Target, a DUF7344 domain-containing protein from Natronoarchaeum: MQSGLNGGDDQTHSPELTPGRVFEVLESSRRRHVLSILRQRSCELSNAELAATVAVREGDYDCPTDVDEDRLRQVQLSLHHVHLPKLESVGLIERSRGDAQTVALAGDLGPLEPGLDARQTGEQREYYTN

Starting minibinder, 72 residues: SELREEIGQVFLKFLEVVERREQSGEPIDESLFEAFERELEEVAERYPSEDARRKVEIMKEVLREMVRSLAQ

Predicted starting complex, target first:
Amino acid sequence: MQSGLNGGDDQTHSPELTPGRVFEVLESSRRRHVLSILRQRSCELSNAELAATVAVREGDYDCPTDVDEDRLRQVQLSLHHVHLPKLESVGLIERSRGDAQTVALAGDLGPLEPGLDARQTGEQREYYTN
Amino acid sequence: SELREEIGQVFLKFLEVVERREQSGEPIDESLFEAFERELEEVAERYPSEDARRKVEIMKEVLREMVRSLAQ
Repeated sequence: MQSGLNGGDDQTHSPELTPGRVFEVLESSRRRHVLSILRQRSCELSNAELAATVAVREGDYDCPTDVDEDRLRQVQLSLHHVHLPKLESVGLIERSRGDAQTVALAGDLGPLEPGLDARQTGEQREYYTN
Repeated sequence: SELREEIGQVFLKFLEVVERREQSGEPIDESLFEAFERELEEVAERYPSEDARRKVEIMKEVLREMVRSLAQ
């Protein structure tokens, strides 16, 4: 690595998952749920579908239709204003530019993978058998 | 921030140990969690604030749950 006073001054650096950014992502259980859900589904989800799934995972609900409407709205607002922008800013998700508002993983989750599983286990007995 | 970087570094070191143990078959158990819990407590000592205490406790819970999940 180098050193040099002027090495590498025009390098393209993508938003890297520095240790601090890794912790910033992991520090919110809601952000961990978002990433885990997107990984599980392996496809784009609408913002509404994502919020409903997050609310189910955070609460003790059997299915999305059981989620209290006020709780669902609170989840929707926090995803829209806080969590999705933060995840997008560190390069972990992509949001649709079209008319449908969808979200998908932008690529490999890397060091975040094990931290997401810990939150899944915290809900381990909440098993869907549909 | 420097606090988040230090907490993140503890997490990444924990991950390296976990991955190595999974590949070698060495157990992931409570003693591993306790070693990293001590490292996190040292971070809280370097940053004595309510914010740092709260962040350290969050990461301790994340690590605790990971160990519980990975234990056979």

The site on the target was largely helical and joined two stretches of chain. One supplied Pro19, Gly20, Val22, Phe23, Leu26 and the acidic Glu24 and Glu27; the other ran from Pro111 to Arg119. Helix 1 of the binder laid Ile7, Phe11, Leu12 and Leu15 against the nonpolar part of this surface, while helix 3 added Lys55, Ile58, Met59 and Met66. Binder Arg4 and Lys55 formed salt bridges with target Glu27, and binder Glu65 formed one with target Arg119.

All structures and binding outcomes here were computed, and none was measured in an assay.

## Design 1: positions 11, 12, 61 and 65

Together, p.Phe11Asn, p.Leu12His, p.Glu61Leu and p.Glu65Met were predicted to be severely damaging, and the starting binder remained the current lead. The variant could not be placed reliably on the target. Phe11 had touched target Val22, Leu26 and Gly115, and Leu12 had met Pro19 and Pro111, so polar replacements probably suited them poorly. But Glu65 also gave up its charge, and Glu61, which had no stable contact, changed too, so no single mutation could be blamed.

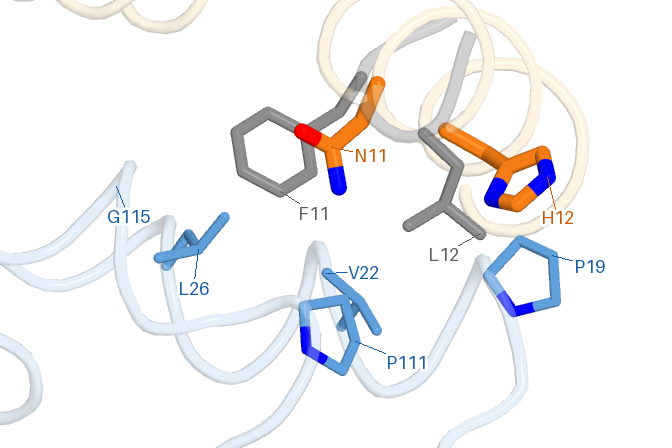
The p.Phe11Asn and p.Leu12His variant laid onto the earlier pose near target Pro19, Val22, Leu26 and Pro111, with old side chains gray, new ones orange and target residues blue. Each close-up shows one of several predicted models, with close polar atoms joined by dashes; the discussion ignores those that don't recur across predictions.

## Design 2: position 15

With p.Leu15Arg the modelled interface improved, and this design became the current lead. Leu15, on helix 1, had rested against target Pro111 and Pro114. Arginine kept the Pro111 contact and hydrogen-bonded to that residue's backbone. Binder Phe11 also gained target Pro111 and Leu112, while binder Met66 lost Ala118. The benefit plausibly came from a side chain with both a nonpolar stem and a hydrogen-bonding tip, or from the better seating of Phe11.

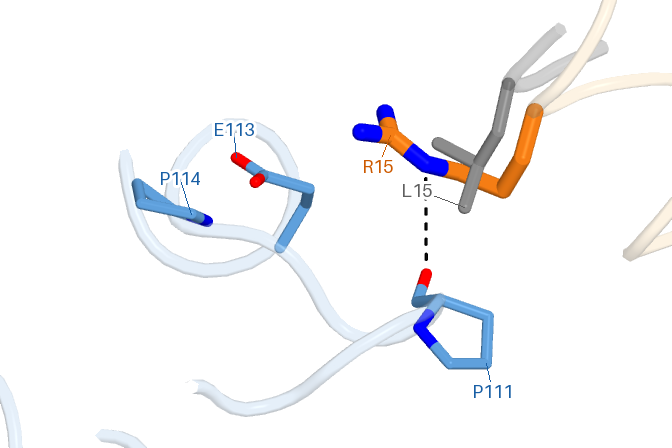
The p.Leu15Arg mutation beside target Pro111, Glu113 and Pro114.

## Design 3: position 5

The p.Glu5Phe mutation was predicted to be tolerated, with no gain, and was not kept. Near the start of helix 1, Glu5 had touched target Pro19 and Gly20 and hydrogen-bonded to the Gly20 backbone. Phenylalanine retained only Pro19, and binder Lys55 lay less closely against target Glu27. The hydrogen bond appeared dispensable.

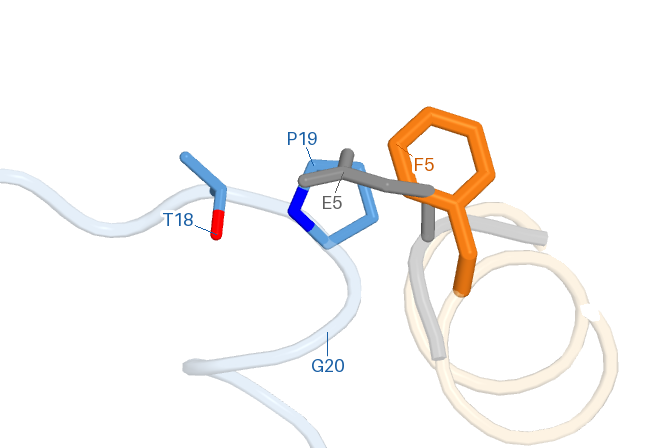
The p.Glu5Phe mutation near target Thr18, Pro19 and Gly20.

## Design 4: position 5

The p.Glu5Leu design scored level with the current lead, which stayed in place. Leucine likewise met target Pro19 and gave up Gly20. This time binder Lys55 lost its salt bridge to target Glu27 as well as its close contact, suggesting that this ion pair contributed little.

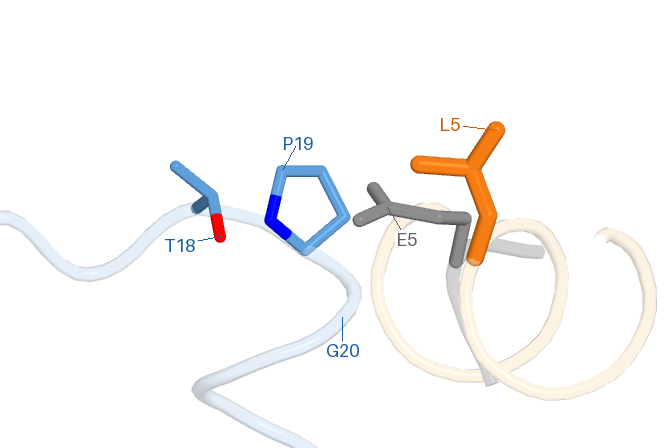
The p.Glu5Leu mutation with target Thr18, Pro19 and Gly20.

## Design 5: position 9

The predicted effect of p.Gln9Phe was neutral, and glutamine was retained. Gln9, on helix 1, had leaned against target Pro19, whereas the ring only grazed it, and binder Phe11 lost target Pro111. Aromatic rings often stack well on proline, but this one seemed poorly placed to do so.

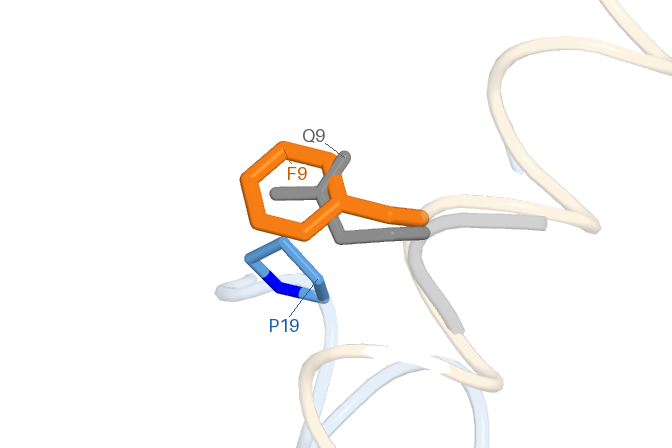
The p.Gln9Phe mutation next to target Pro19.

## Design 6: positions 5, 11, 12 and 19

The combination of p.Glu5Pro, p.Phe11Arg, p.Leu12Tyr and p.Glu19Tyr scored far below the current lead and was dropped. No dependable binding mode emerged. Arginine put a charge where Phe11 had lain among target Val22, Leu26, Pro111 and Leu112, tyrosine added bulk where Leu12 had met Pro19 and Pro111, and proline could have disturbed helix 1. Binder Glu19 had made no lasting target contact. These effects could not be separated.

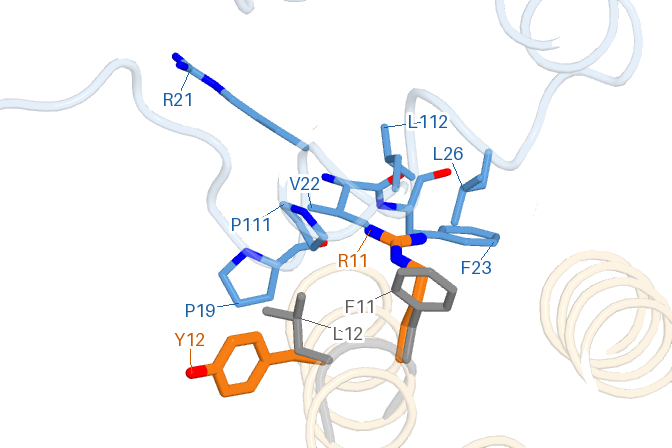
The p.Phe11Arg and p.Leu12Tyr variant laid onto the earlier pose, near target Pro19, Val22, Leu26, Pro111 and Leu112.

## Design 7: position 65

On its own, p.Glu65Tyr was expected to reduce affinity sharply, and it was discarded. Glu65, on helix 3, had formed a salt bridge with target Arg119; with tyrosine there, the binder had no convincing position on the target. The likely inference was that this loop favored an acidic neighbor or accommodated a large ring poorly, though the two could not be distinguished.

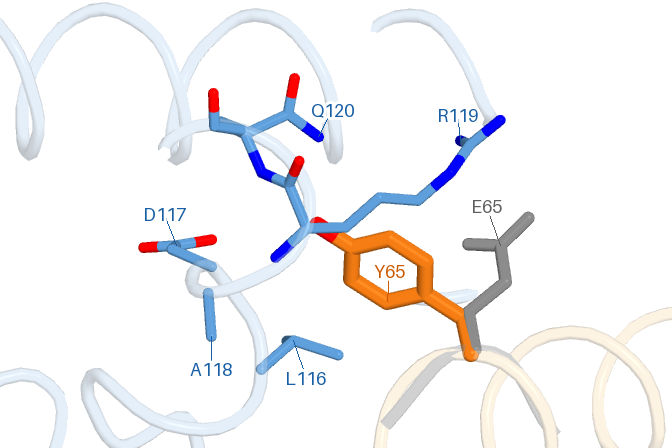
The p.Glu65Tyr variant laid onto the earlier pose, beside target Leu116 to Gln120, including Arg119.

## Design 8: position 11

The modelled interface deteriorated with p.Phe11Met, so phenylalanine stayed. The ring had spanned target Val22, Leu26, Pro111 and Leu112, but methionine reached only Leu26, and the binder shifted. Binder Leu12, Met59 and Met66 picked up target Val22, Glu27 and Leu26, respectively, while binder Lys55 and Ile58 lost Glu27. Hydrophobicity alone seemed insufficient: a broad, rigid ring probably bridged the two stretches of the site better than a flexible chain.

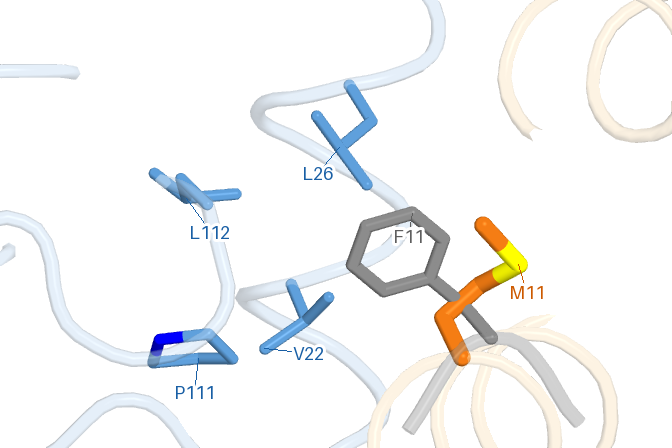
The p.Phe11Met mutation among target Val22, Leu26, Pro111 and Leu112.

## Design 9: position 4

The p.Arg4His mutation was predicted to be advantageous and was carried forward into a new current lead. Arg4, early in helix 1, had lain against target Phe23 and paired with Glu27. Histidine kept Phe23, and both touched and hydrogen-bonded to Glu24. Binder Lys55 also lost its salt bridge to Glu27. A compact polar ring apparently fitted this aromatic and acidic corner well enough to outweigh the lost ion pairs.

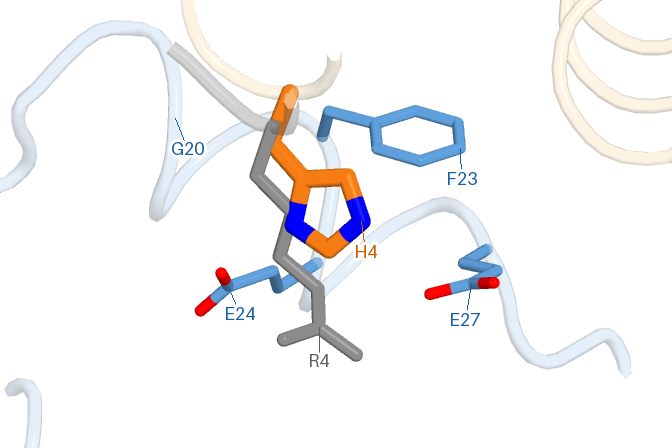
The p.Arg4His mutation with target Gly20, Phe23, Glu24 and Glu27.

## Design 10: position 11

The p.Phe11Tyr design scored about the same as the current lead and was not adopted. Tyrosine preserved the contacts with target Val22 and Leu26, leaned on Gly115 in place of Leu112, and hydrogen-bonded to the backbones of Leu112 and Gly115. Binder Glu5 gained a hydrogen bond to target Thr18, and binder Glu65 one to the Thr121 backbone. However, binder Leu12 lost target Pro111, and Arg15 lost its hydrogen bond there. Gains and losses may have cancelled.

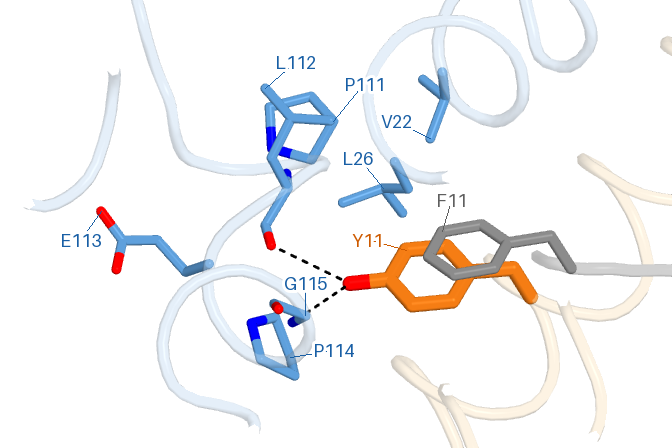
The p.Phe11Tyr mutation near target Val22, Leu26 and Pro111 to Gly115.

## Design 11: position 61

Shortening an acid on helix 3 with p.Glu61Asp had a neutral predicted effect, and the current lead was unchanged. Neither side chain made a stable target contact, which probably explained the indifference.

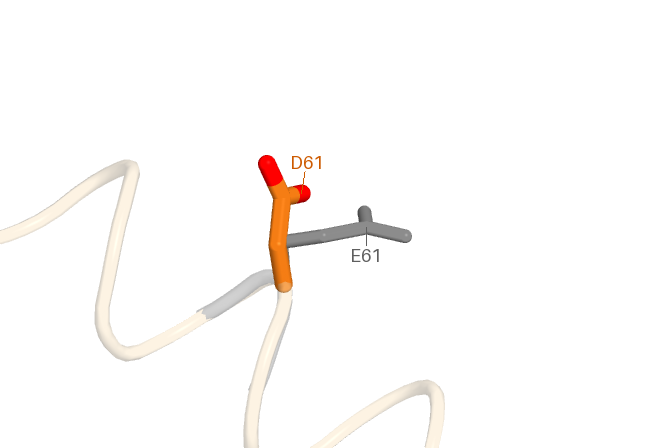
The p.Glu61Asp mutation, with the old binder laid onto the new pose and no target residue near enough to draw.

## Design 12: positions 11, 15, 65 and 69

Introduced together, p.Phe11Tyr, p.Arg15Leu, p.Glu65Asp and p.Ser69Ile were expected to enhance affinity, and all four entered the current lead. The binder settled into a shifted pose. Tyr11 kept target Val22 and Leu26, traded Leu112 for Gly115, and hydrogen-bonded to the backbones of Pro111 and Gly115. The restored Leu15 lay against Pro111 and Pro114, without arginine's hydrogen bond.

On helix 3, Glu65 had by then been sitting near the like charge of target Glu126. The shorter Asp65 nestled against target Ala118 and Arg119 and hydrogen-bonded to the Arg119 backbone. Ile69 rested on target Asp117, in a region serine had only brushed. Binder Met59 lost target Leu26, and binder Val62 lost Arg32. Tyrosine alone had been neutral, so the gain presumably needed one or more of the other mutations, but none could be credited individually.

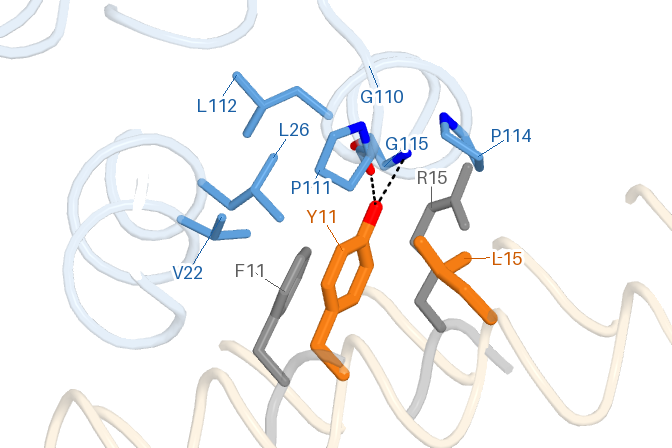
The p.Phe11Tyr and p.Arg15Leu mutations near target Val22, Leu26, Pro111, Pro114 and Gly115.

## Design 13: position 54

The p.Arg54Ala mutation was predicted to be tolerated but brought no benefit and was left out. Neither residue at this helix 3 position engaged the target consistently. Binder Ile69 lost target Asp117 at no evident cost.

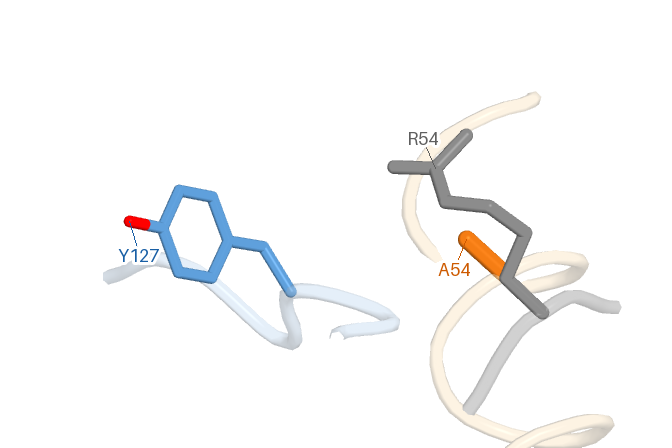
The p.Arg54Ala mutation, with target Tyr127 drawn.

## Design 14: positions 5, 11, 62 and 69

With p.Glu5Pro, p.Tyr11Gln, p.Val62Ala and p.Ile69Leu, the predicted effect was strongly negative, and the current lead stood. The complex could not be modelled with any certainty. Glutamine can form hydrogen bonds, but lacks the ring that had covered target Val22, Leu26 and Gly115, making it a reasonable suspect. Still, proline may have distorted helix 1, and the residues that had met target Ala118 (Val62) and Asp117 (Ile69) changed too, so the cause remained unresolved.

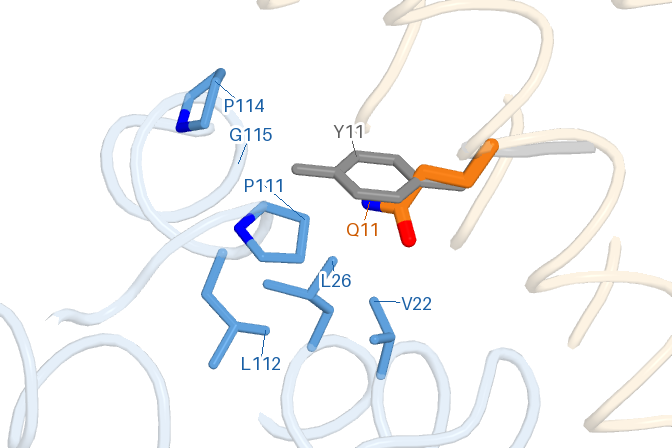
The p.Tyr11Gln variant laid onto the earlier pose, among target Val22, Leu26, Pro111 and Gly115.

## Design 15: position 5

The p.Glu5Tyr design scored on a par with the current lead and was set aside. Like phenylalanine and leucine, tyrosine kept target Pro19 and gave up the hydrogen bond to the Gly20 backbone. The larger side chain found no additional partner.

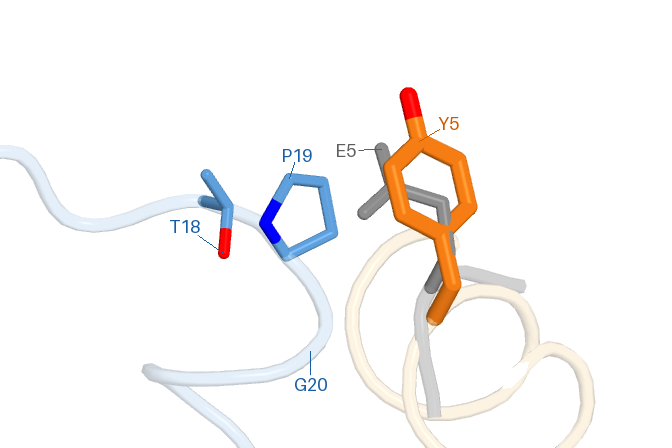
The p.Glu5Tyr mutation beside target Thr18, Pro19 and Gly20.

## Design 16: position 5

Affinity was expected to be essentially unchanged by p.Glu5Asp, and glutamate stayed. Aspartate made the opposite trade, keeping the hydrogen bond to target Gly20 while losing Pro19. Either interaction could apparently be spared, as might be expected at the rim of an interface.

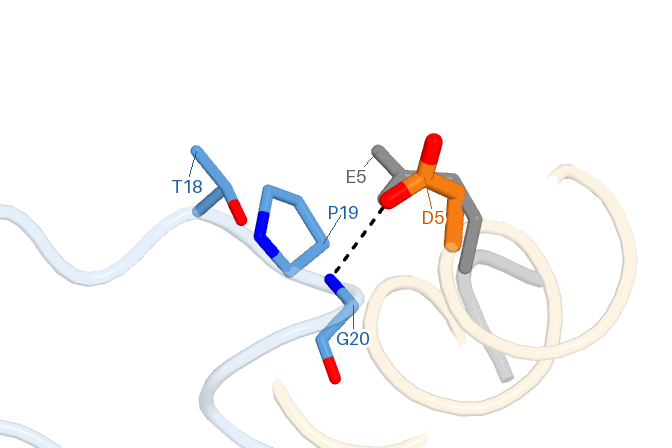
The p.Glu5Asp mutation near target Thr18, Pro19 and Gly20.

## Design 17: position 69

The modelled interface neither improved nor deteriorated with p.Ile69Lys, which was not kept. Near the end of helix 3, lysine exchanged isoleucine's close contact with target Asp117 for a hydrogen bond to its backbone. Despite their opposite charges, no salt bridge appeared.

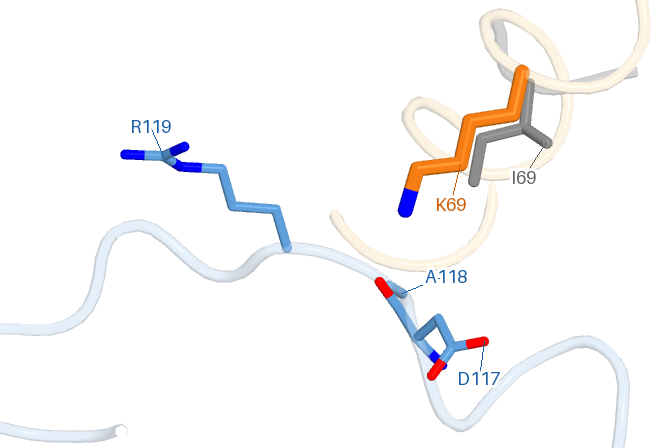
The p.Ile69Lys mutation with target Asp117, Ala118 and Arg119.

## Design 18: position 61

The charge reversal p.Glu61Arg was predicted to be tolerated, without displacing the current lead. Glutamate had had no steady partner, and arginine only skimmed target Arg119. The position seemed too peripheral for its charge to matter.

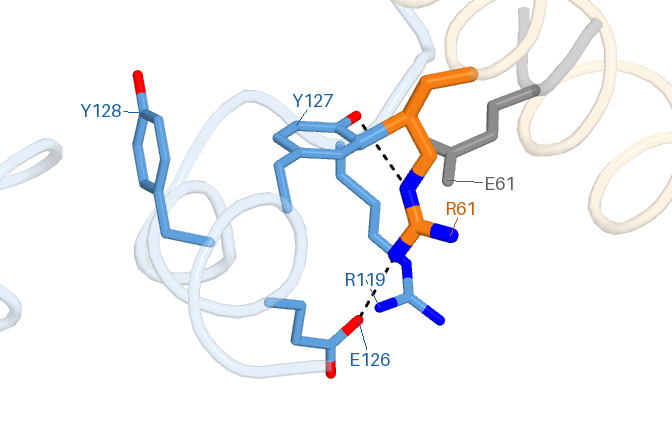
The p.Glu61Arg mutation, with target Arg119, Glu126, Tyr127 and Tyr128 drawn.

## Design 19: position 69

The p.Ile69Arg design scored much like the current lead, and isoleucine was retained. Arginine kept the contact with target Asp117 and added a hydrogen bond to its backbone. That brought no predicted gain, perhaps because water competes well for such bonds at an interface edge.

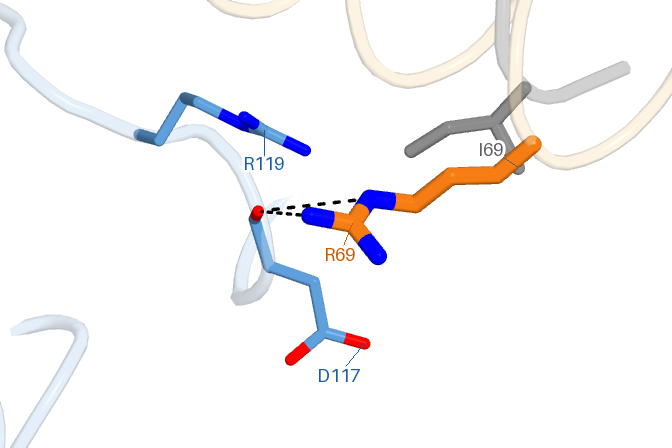
The p.Ile69Arg mutation next to target Asp117 and Arg119.

## What the predictions favored

The best binder was design 12: SELHEEIGQVYLKFLEVVERREQSGEPIDESLFEAFERELEEVAERYPSEDARRKVEIMKEVLRDMVRILAQ

It carried p.Arg4His, p.Phe11Tyr, p.Glu65Asp and p.Ser69Ile, with position 15 back at leucine. It scored far above the starting binder, and its interface was predicted with confidence.

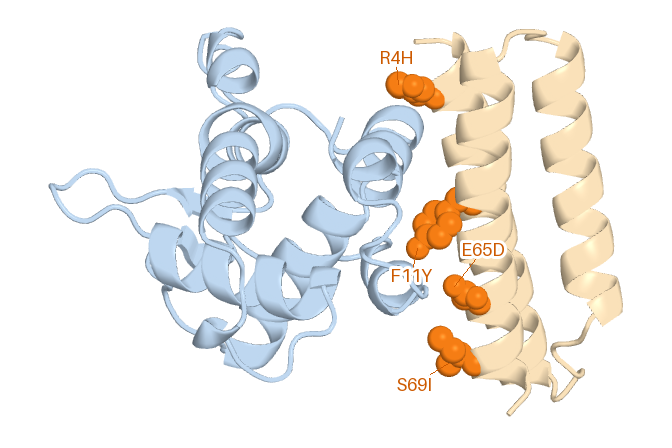
The final complex, with the target pale blue, the binder pale orange and side chains that differ from the start as orange spheres.

The predictions favored an aromatic ring at binder position 11, phenylalanine or tyrosine, spanning target Val22, Leu26 and the stretch from Pro111 to Gly115. Around it, Ile7 and Met59 covered target Phe23, Leu12 met Pro19 and Pro111, and Met66 met Pro114, although none was tested singly. At position 15, arginine scored above leucine in the starting background, while leucine served in the best combination. Histidine was preferred to arginine at position 4, beside target Phe23 and Glu24, and the salt bridges to Glu27 appeared expendable. Every design that scored well had an acid at position 65, by the target's Arg119 loop.

Binder positions 5, 9, 54, 61 and 69 accepted the single mutations tried without predicted gain. The models argued against methionine at position 11 and tyrosine at position 65. Less directly, since these came only in combinations, they also argued against nonaromatic polar residues at position 11, replacing Leu12, and proline at position 5.